User: The target is a 4Fe-4S Wbl-type domain-containing protein from Streptomyces. Where does this 93-residue minibinder sit on it?

Target: MSRRAPYPRLTGTEPCRADPELFFSTKEDDRKEAQLLCGPCPAREQCLAWALDNPSKTHYGVWAGTTRNDRNRLRREFRAAAKESA

Starting binder: QSEREEAKAFLKSLISALKKLIRDGNDEKIENFLKSAVELMEKNPLGKHFGLPFIYKKMQQILKEGVTKETVEDLKKAIKSLLAINGFDDFDD

The two are predicted to dock like this:
């Protein structure tokens, strides 16, 4: 039985908490900046797993250095890999 | 009370009220609600923090372009994402 990923363990000092508007911006330069800021986050892997499991709660924003298009692509890739393994 | 707790309470009440209005299916009530919410945010300094300007701009756009099923559902998604990024959601679903 698979488990849903838990919400990432954040300290509250992360760039996404300091500047949510940057992370929600549709401007390309802002998206690139937000993606770079996620690079050193210690919760990055947990954040990605949670965001992939919760598309309705992460429709907007950069999560774990990924855009919505990135996450949709990743979900397709995971589904394709799971089919080949079954 | 901290500004963080006030933002959390505001966003939670906003999405709760919006969900109820969507179930009623009355576009005029939704429009009036959005007008009131926009005015409240303009008068409250809190509306400039925690990513609230993103929601403010979306509500203004809906009021300008029209209340539709698509625009209201998009607003719901935006509020959910903002709750999540701030860690305000209980994650009860």
């Amino acid at each position: 039985m698979s488990r849903r990923a838990p919400y990432p363990r954040l300290t509250g000092t992360e760039p996404c908490r300091a500047d949510p508007e940057l992370f929600f911006s549709t401007k390309e330069d802002d998206r690139k900046e937000a993606q770079l800021l996620c690079g050193p986050c210690p919760a990055r892997e947990q954040c990605l797993a949670w965001a992939l499991d919760n598309p309705s709660k992460t429709h907007y924003g950069v999560w774990a250095g990924t855009t919505r298009n990135d996450r949709n692509r990743l979900r397709r890739e995971f589904r394709a890999a799971a089919k080949e393994s079954a | 009370q901290s500004e963080r707790e006030e933002a959390k309470a505001f966003l939670k009440s906003l999405i709760s009220a919006l969900k109820k209005l969507i179930r009623d299916g009355n576009d005029e009530k939704i429009e009036n609600f959005l007008k009131s919410a926009v005015e409240l945010m303009e008068k409250n300094p809190l509306g400039k923090h925690f990513g609230l300007p993103f929601i403010y701009k979306k509500m203004q756009q809906i009021l300008k372009e029209g209340v539709t099923k698509e625009t209201v559902e998009d607003l719901k998604k935006a509020i959910k994402s903002l709750l999540a990024i701030n860690g305000f959601d209980d994650f009860d679903d």

Advisor: The site combines the target's aromatic Tyr7, Phe24, Trp50, Tyr60 and Trp63 with polar residues such as Glu21, Lys57 and His59. The binder meets it mainly through helices 3 and 4. All structures and outcomes here are computed predictions, untested by experiment.

User: With that binder as the reference, what about histidine 49 to asparagine and lysine 80 to leucine?

Advisor: Loop residue His49 has no stable contact, and Lys80 in helix 4 grazes target Ser56 and Lys57. Predicted binding is improved, making this mutant the reference. Leu80 packs against target Lys57, perhaps helping by removing a like charge, though its effect isn't isolated.

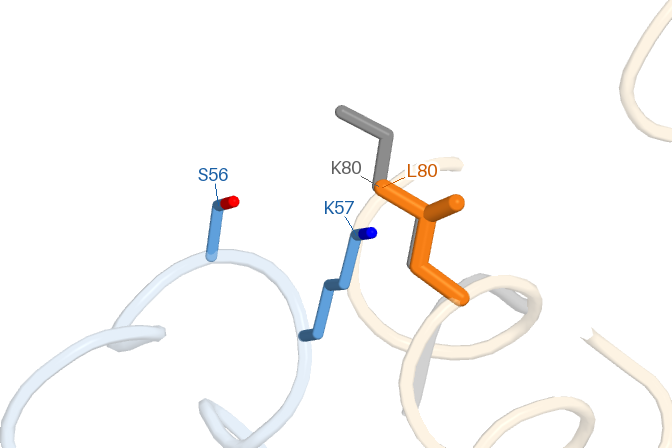
Lysine 80 to leucine near target Ser56 and Lys57, with the old side chain gray, the new orange and target residues blue. The close-ups each come from a single predicted structure, whose polar contacts are dashed; the text counts only contacts that most of the models share.

User: And phenylalanine 54 to histidine with lysine 58 to valine?

Advisor: In helix 3, Phe54 rests on target Phe24 and Tyr60, and Lys58 hydrogen-bonds to that tyrosine. The mutant ranks lower. Neither new residue reaches Tyr60, which probably explains the decline.

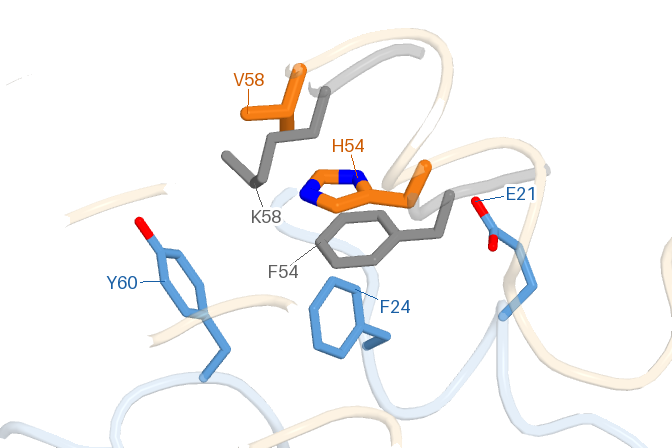
Phenylalanine 54 to histidine and lysine 58 to valine, with target Glu21, Phe24 and Tyr60.

User: Phenylalanine 50 to methionine and lysine 58 to methionine?

Advisor: Loop residue Phe50 brushes target Pro20, while Lys58 bonds to target Tyr60. Predicted affinity is lower. Met58 keeps the packing without the hydrogen bond, and binder Asp74 also loses Tyr60, suggesting that the tyrosine needs polar partners.

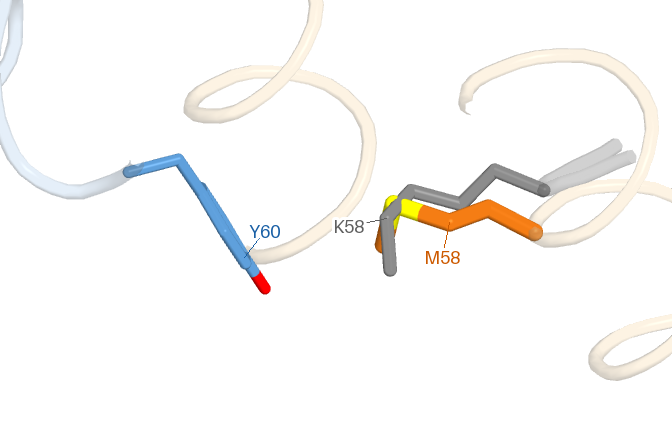
Lysine 58 to methionine beside target Tyr60.

User: How about lysine 77 to asparagine and phenylalanine 91 to proline?

Advisor: Lys77 in helix 4 touches target His59; Phe91 in the tail lies against target Tyr7, Trp50 and Lys57. The pair is predicted to be beneficial and joins the reference. Asn77 keeps its neighbor, Pro91 disengages, and binder Asp93 gains a salt bridge to target Lys57, which may outweigh the lost packing.

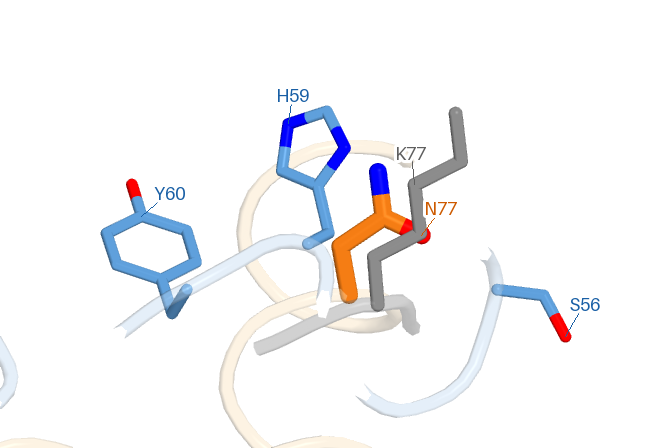
Lysine 77 to asparagine near target Ser56, His59 and Tyr60.

User: Phenylalanine 50 to tyrosine, phenylalanine 54 to arginine, aspartate 74 to threonine and asparagine 86 to aspartate?

Advisor: Phe54 and Asp74 both engage target Tyr60, whereas Phe50 and Asn86 make only glancing contacts. Predicted binding is greatly reduced. No reliable pose emerges, so disruption around Tyr60 is only a plausible guess.

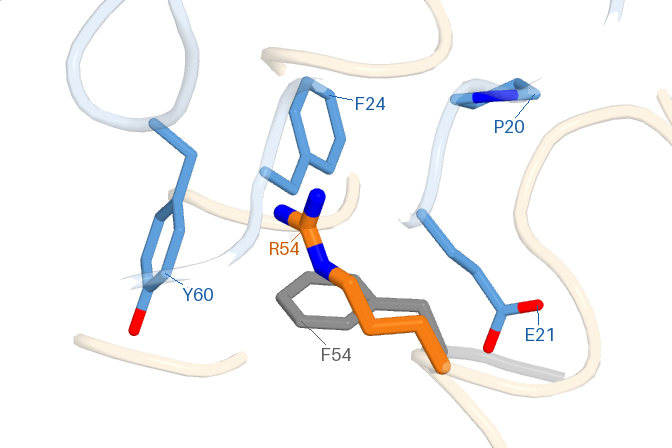
Phenylalanine 54 to arginine, overlaid on the reference pose near target Phe24 and Tyr60.

User: What of glycine 47 to alanine, asparagine 77 to leucine, leucine 82 to valine and isoleucine 85 to methionine?

Advisor: Loop residue Gly47 has no lasting contact. Along helix 4, Asn77 meets target His59, Leu82 target Phe24, and Ile85 target Cys16, Pro20, Phe24 and Trp63. This mutant ranks higher and becomes the reference. Leu77 adds target Ser56, while Val82 and Met85 preserve most of the nonpolar packing. The fit may be better, but no single mutation can take the credit.

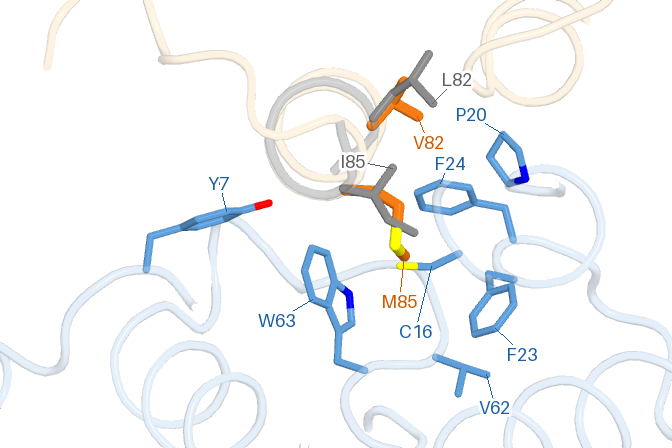
Isoleucine 85 to methionine and leucine 82 to valine, near target Cys16, Phe24 and Trp63.

User: Leucine 77 to threonine with valine 82 to tryptophan?

Advisor: Leu77 contacts target Ser56 and His59, and Val82 target Phe24. Predicted affinity is much lower. Thr77 trades Ser56 for target Tyr60, and binder Gly87 loses its backbone bond to target Tyr7. Trp82 still touches Phe24, but its bulk may shift the helix.

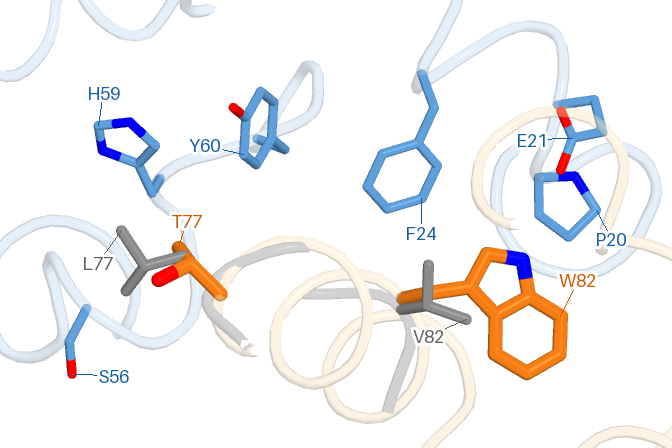
Leucine 77 to threonine and valine 82 to tryptophan, near target Phe24, His59 and Tyr60.

User: Arginine 4 to lysine, alanine 78 to isoleucine, serine 81 to histidine and alanine 84 to serine?

Advisor: Arg4 lies near target Arg17. In helix 4, Ala78 touches target Tyr60, Ser81 hydrogen-bonds to the target backbone at His59 and Tyr60, and Ala84 meets target Trp50 and Trp63. The set is predicted to be strongly deleterious. The binder has no dependable placement, possibly because these close-fitting positions lack room for larger side chains.

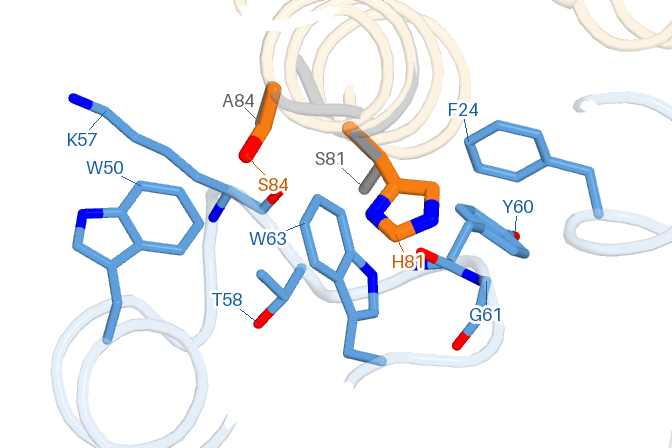
Serine 81 to histidine and alanine 84 to serine, overlaid on the reference pose near target Trp50, Tyr60 and Trp63.

User: And leucine 77 to glutamate with methionine 85 to alanine?

Advisor: Leu77 lies on target Ser56 and His59, and Met85 on target Cys16, Phe24 and Trp63. The mutant ranks far lower. Glu77 keeps only His59, and Ala85 falls short of Cys16, probably leaving a hydrophobic pocket underfilled.

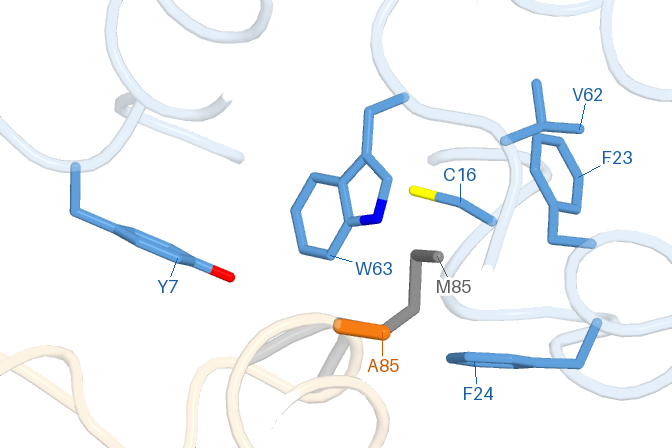
Methionine 85 to alanine near target Cys16, Phe24 and Trp63.

User: Glycine 51 to alanine and leucine 80 to lysine?

Advisor: Loop residue Gly51 makes a backbone hydrogen bond with target Glu21; Leu80 now only skims target Ser56 and Lys57. Predicted binding is essentially unchanged, so the reference stays. Ala51 swaps the bond for packing against target Pro20 and Phe24, and Lys80 hydrogen-bonds to Ser56. Gains and losses may cancel.

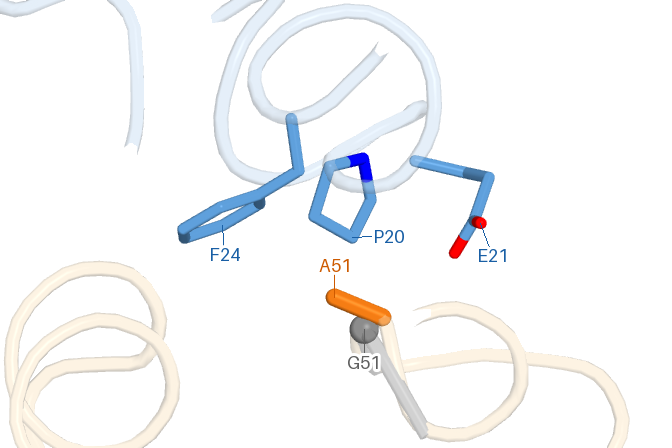
Glycine 51 to alanine near target Pro20, Glu21 and Phe24.

User: What about lysine 19 to arginine and lysine 48 to arginine?

Advisor: Neither Lys19 in helix 1 nor Lys48 in a loop holds a target contact. Predicted affinity is higher, and both mutations enter the reference. The arginines make no stable contact either, so the interface doesn't explain the gain.

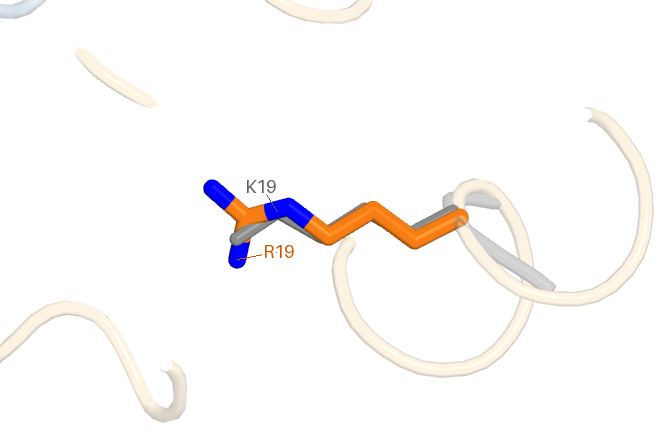
Lysine 19 to arginine, with no target residue close enough to draw.

User: Arginine 4 to leucine with methionine 85 to phenylalanine?

Advisor: Arg4 in helix 1 sits near the like-charged target Arg17, and Met85 occupies the hydrophobic pocket. The pair is predicted to be neutral and isn't kept. Leu4 removes the charge pairing, and Phe85 adds target Pro20 and Phe23. The pocket apparently accepts a ring, though extra contacts bring no evident benefit.

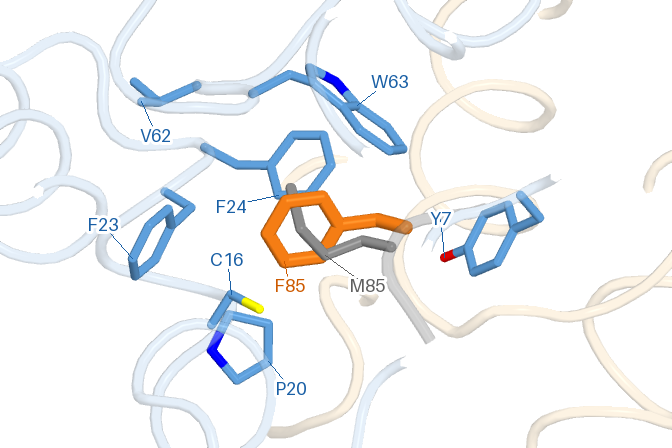
Methionine 85 to phenylalanine near target Pro20, Phe23, Phe24 and Trp63.

User: Leucine 52 to isoleucine and serine 81 to valine?

Advisor: Leu52 in helix 3 grazes target Glu21; Ser81 nestles against target Phe24 and Tyr60 while bonding to the backbone. Predicted binding is sharply reduced. No trustworthy pose remains, plausibly because valine is branched and lacks serine's hydroxyl.

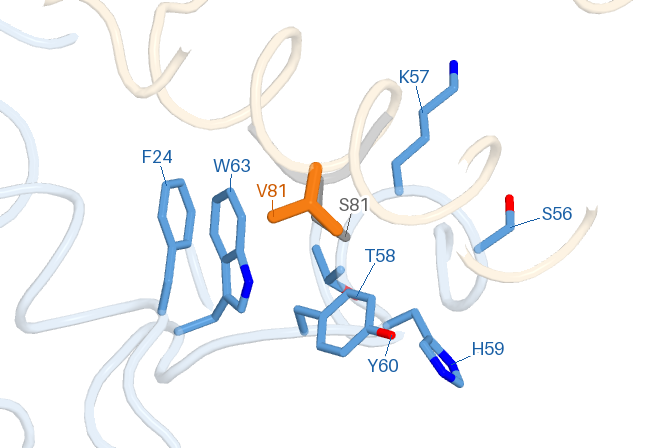
Serine 81 to valine, overlaid on the reference pose near target Phe24, His59 and Tyr60.

User: How do proline 53 to asparagine and leucine 77 to aspartate fare?

Advisor: Pro53 in helix 3 leans on target Glu21, and Leu77 on target Ser56 and His59. The mutant ranks about level, leaving the reference in place. Asp77 retains His59, while binder Asn53 and Leu52 gain backbone bonds with Glu21. Either these compensate or position 77 is fairly tolerant.

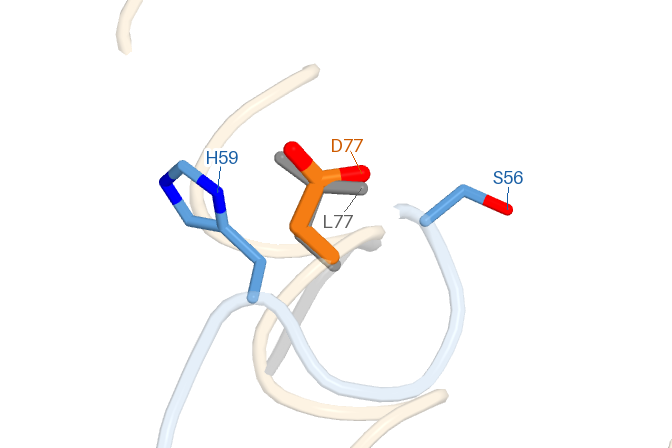
Leucine 77 to aspartate beside target Ser56 and His59.

User: Phenylalanine 54 to methionine and valine 82 to glutamine?

Advisor: Both original residues touch target Phe24, and Phe54 also meets target Tyr60 and Glu21. Predicted affinity is far lower. The packing partners remain, but binder positions 51 and 54 lose their backbone bonds with Glu21. A flexible chain and a polar amide may suit this aromatic surface poorly.

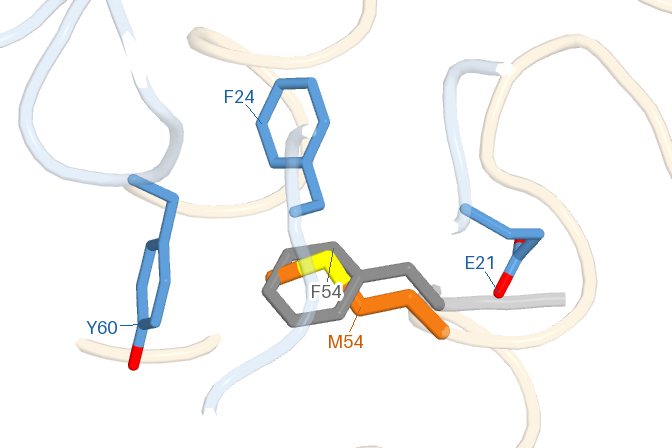
Phenylalanine 54 to methionine near target Glu21, Phe24 and Tyr60.

User: Serine 81 to arginine with asparagine 86 to phenylalanine?

Advisor: Ser81 bonds to the target backbone, while Asn86 in helix 4 brushes target Tyr7 and Arg17. This combination is predicted to be highly deleterious. The pose is uncertain, but arginine probably cannot fit where serine sits.

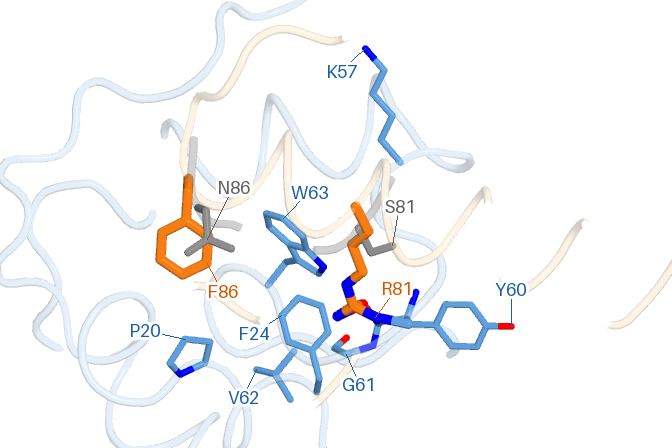
Serine 81 to arginine and asparagine 86 to phenylalanine, overlaid on the reference pose near target Pro20, Phe24 and Tyr60.

User: And phenylalanine 50 to tyrosine with methionine 85 to leucine?

Advisor: Phe50 skims target Pro20, and Met85 contacts target Cys16, Phe24 and Trp63. Predicted binding is about unchanged, and the reference stands. Tyr50 stays peripheral, while Leu85 keeps those partners and adds Pro20, so leucine seems an adequate filler.

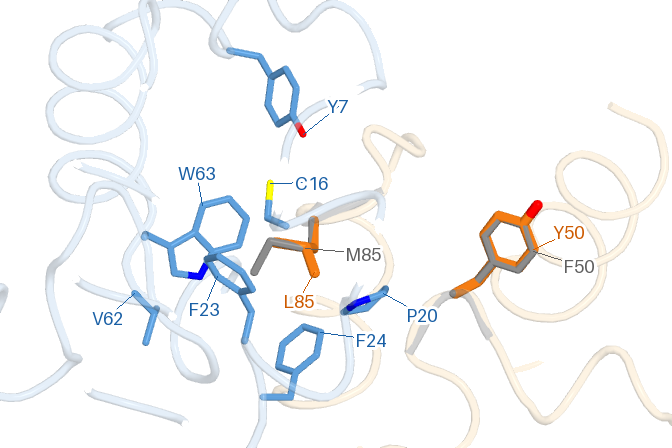
Methionine 85 to leucine and phenylalanine 50 to tyrosine, near target Cys16, Pro20 and Trp63.

User: Phenylalanine 54 to valine and methionine 85 to valine?

Advisor: Phe54 spans target Phe24 and Tyr60, and Met85 sits in the pocket. The mutant ranks much lower. Val54 loses Tyr60 and the backbone bond with target Glu21, whereas Val85 keeps methionine's partners. That points toward position 54, although a shorter pocket residue may contribute.

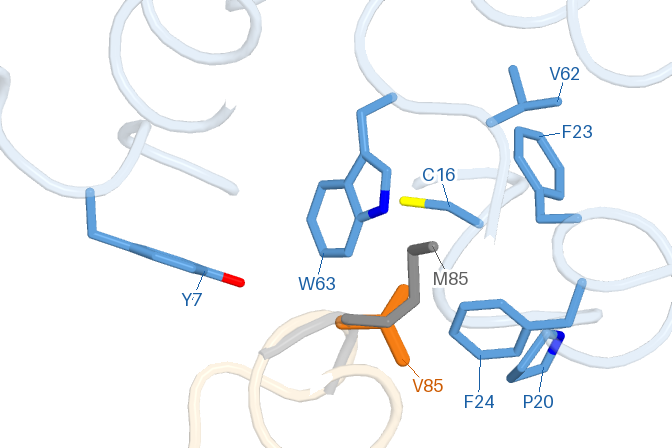
Methionine 85 to valine near target Cys16, Phe24 and Trp63.

User: Phenylalanine 54 to leucine, lysine 58 to isoleucine, leucine 77 to valine and alanine 84 to histidine?

Advisor: Phe54 and Lys58 engage target Tyr60, Leu77 target Ser56 and His59, and Ala84 target Trp50 and Trp63. Predicted binding is reduced. Leu54, Ile58 and Val77 all touch Tyr60, but lysine's hydrogen bond is gone, and His84 gives up Trp63 while packing against target Tyr7 and Lys57. Either loss could matter.

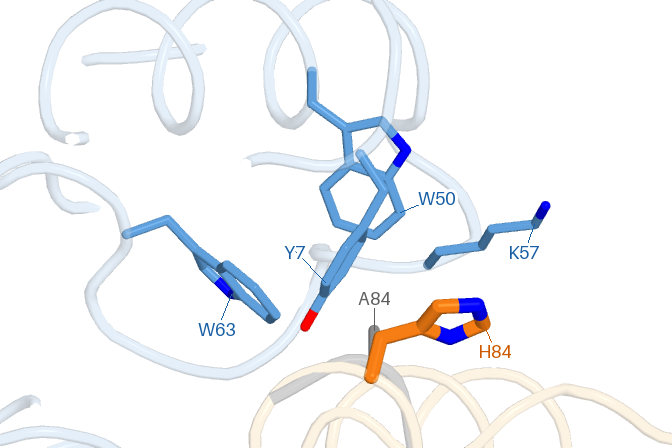
Alanine 84 to histidine near target Tyr7, Trp50, Lys57 and Trp63.

User: Which design is best overall?

Advisor: The reference carrying Arg19, Ala47, Arg48, Asn49, Leu77, Leu80, Val82, Met85 and Pro91. It ranks far higher than the start, with a confidently predicted interface.

Final binder: QSEREEAKAFLKSLISALRKLIRDGNDEKIENFLKSAVELMEKNPLARNFGLPFIYKKMQQILKEGVTKETVEDLKLAILSVLAMNGFDDPDD

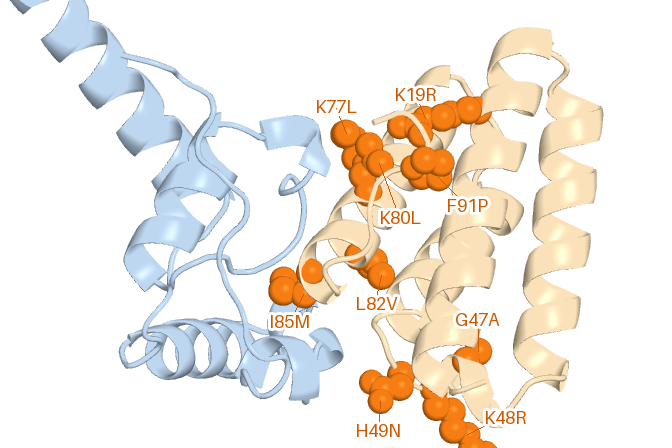
The final complex, with the target pale blue, the binder pale orange and side chains that differ from the start as orange spheres.

User: What does this target want from a binder?

Advisor: The predictions favor a helix fitted closely against target Phe24, Tyr60 and Trp63, though every mutant combines changes, so individual roles are inferred. On the binder, that means small Ser81 bonding to the target backbone, flanked by Ala78 and Ala84, with a modest aliphatic residue at 82. Position 85 suits a sizable hydrophobic side chain, such as methionine, leucine or phenylalanine.

They also favor binder Phe54 across target Phe24 and Tyr60, with binder Lys58 and Asp74 hydrogen-bonding to that tyrosine. Backbone bonds with target Glu21 and Tyr7 and an acidic partner for target Lys57 complete the edges, while binder positions 50, 77 and 80 appear more forgiving. The changes to avoid are those that accompany predicted losses: enlarging Ser81, replacing Phe54, making Lys58 nonpolar, putting a bulky or polar residue at 82, and shrinking 85 to alanine or valine.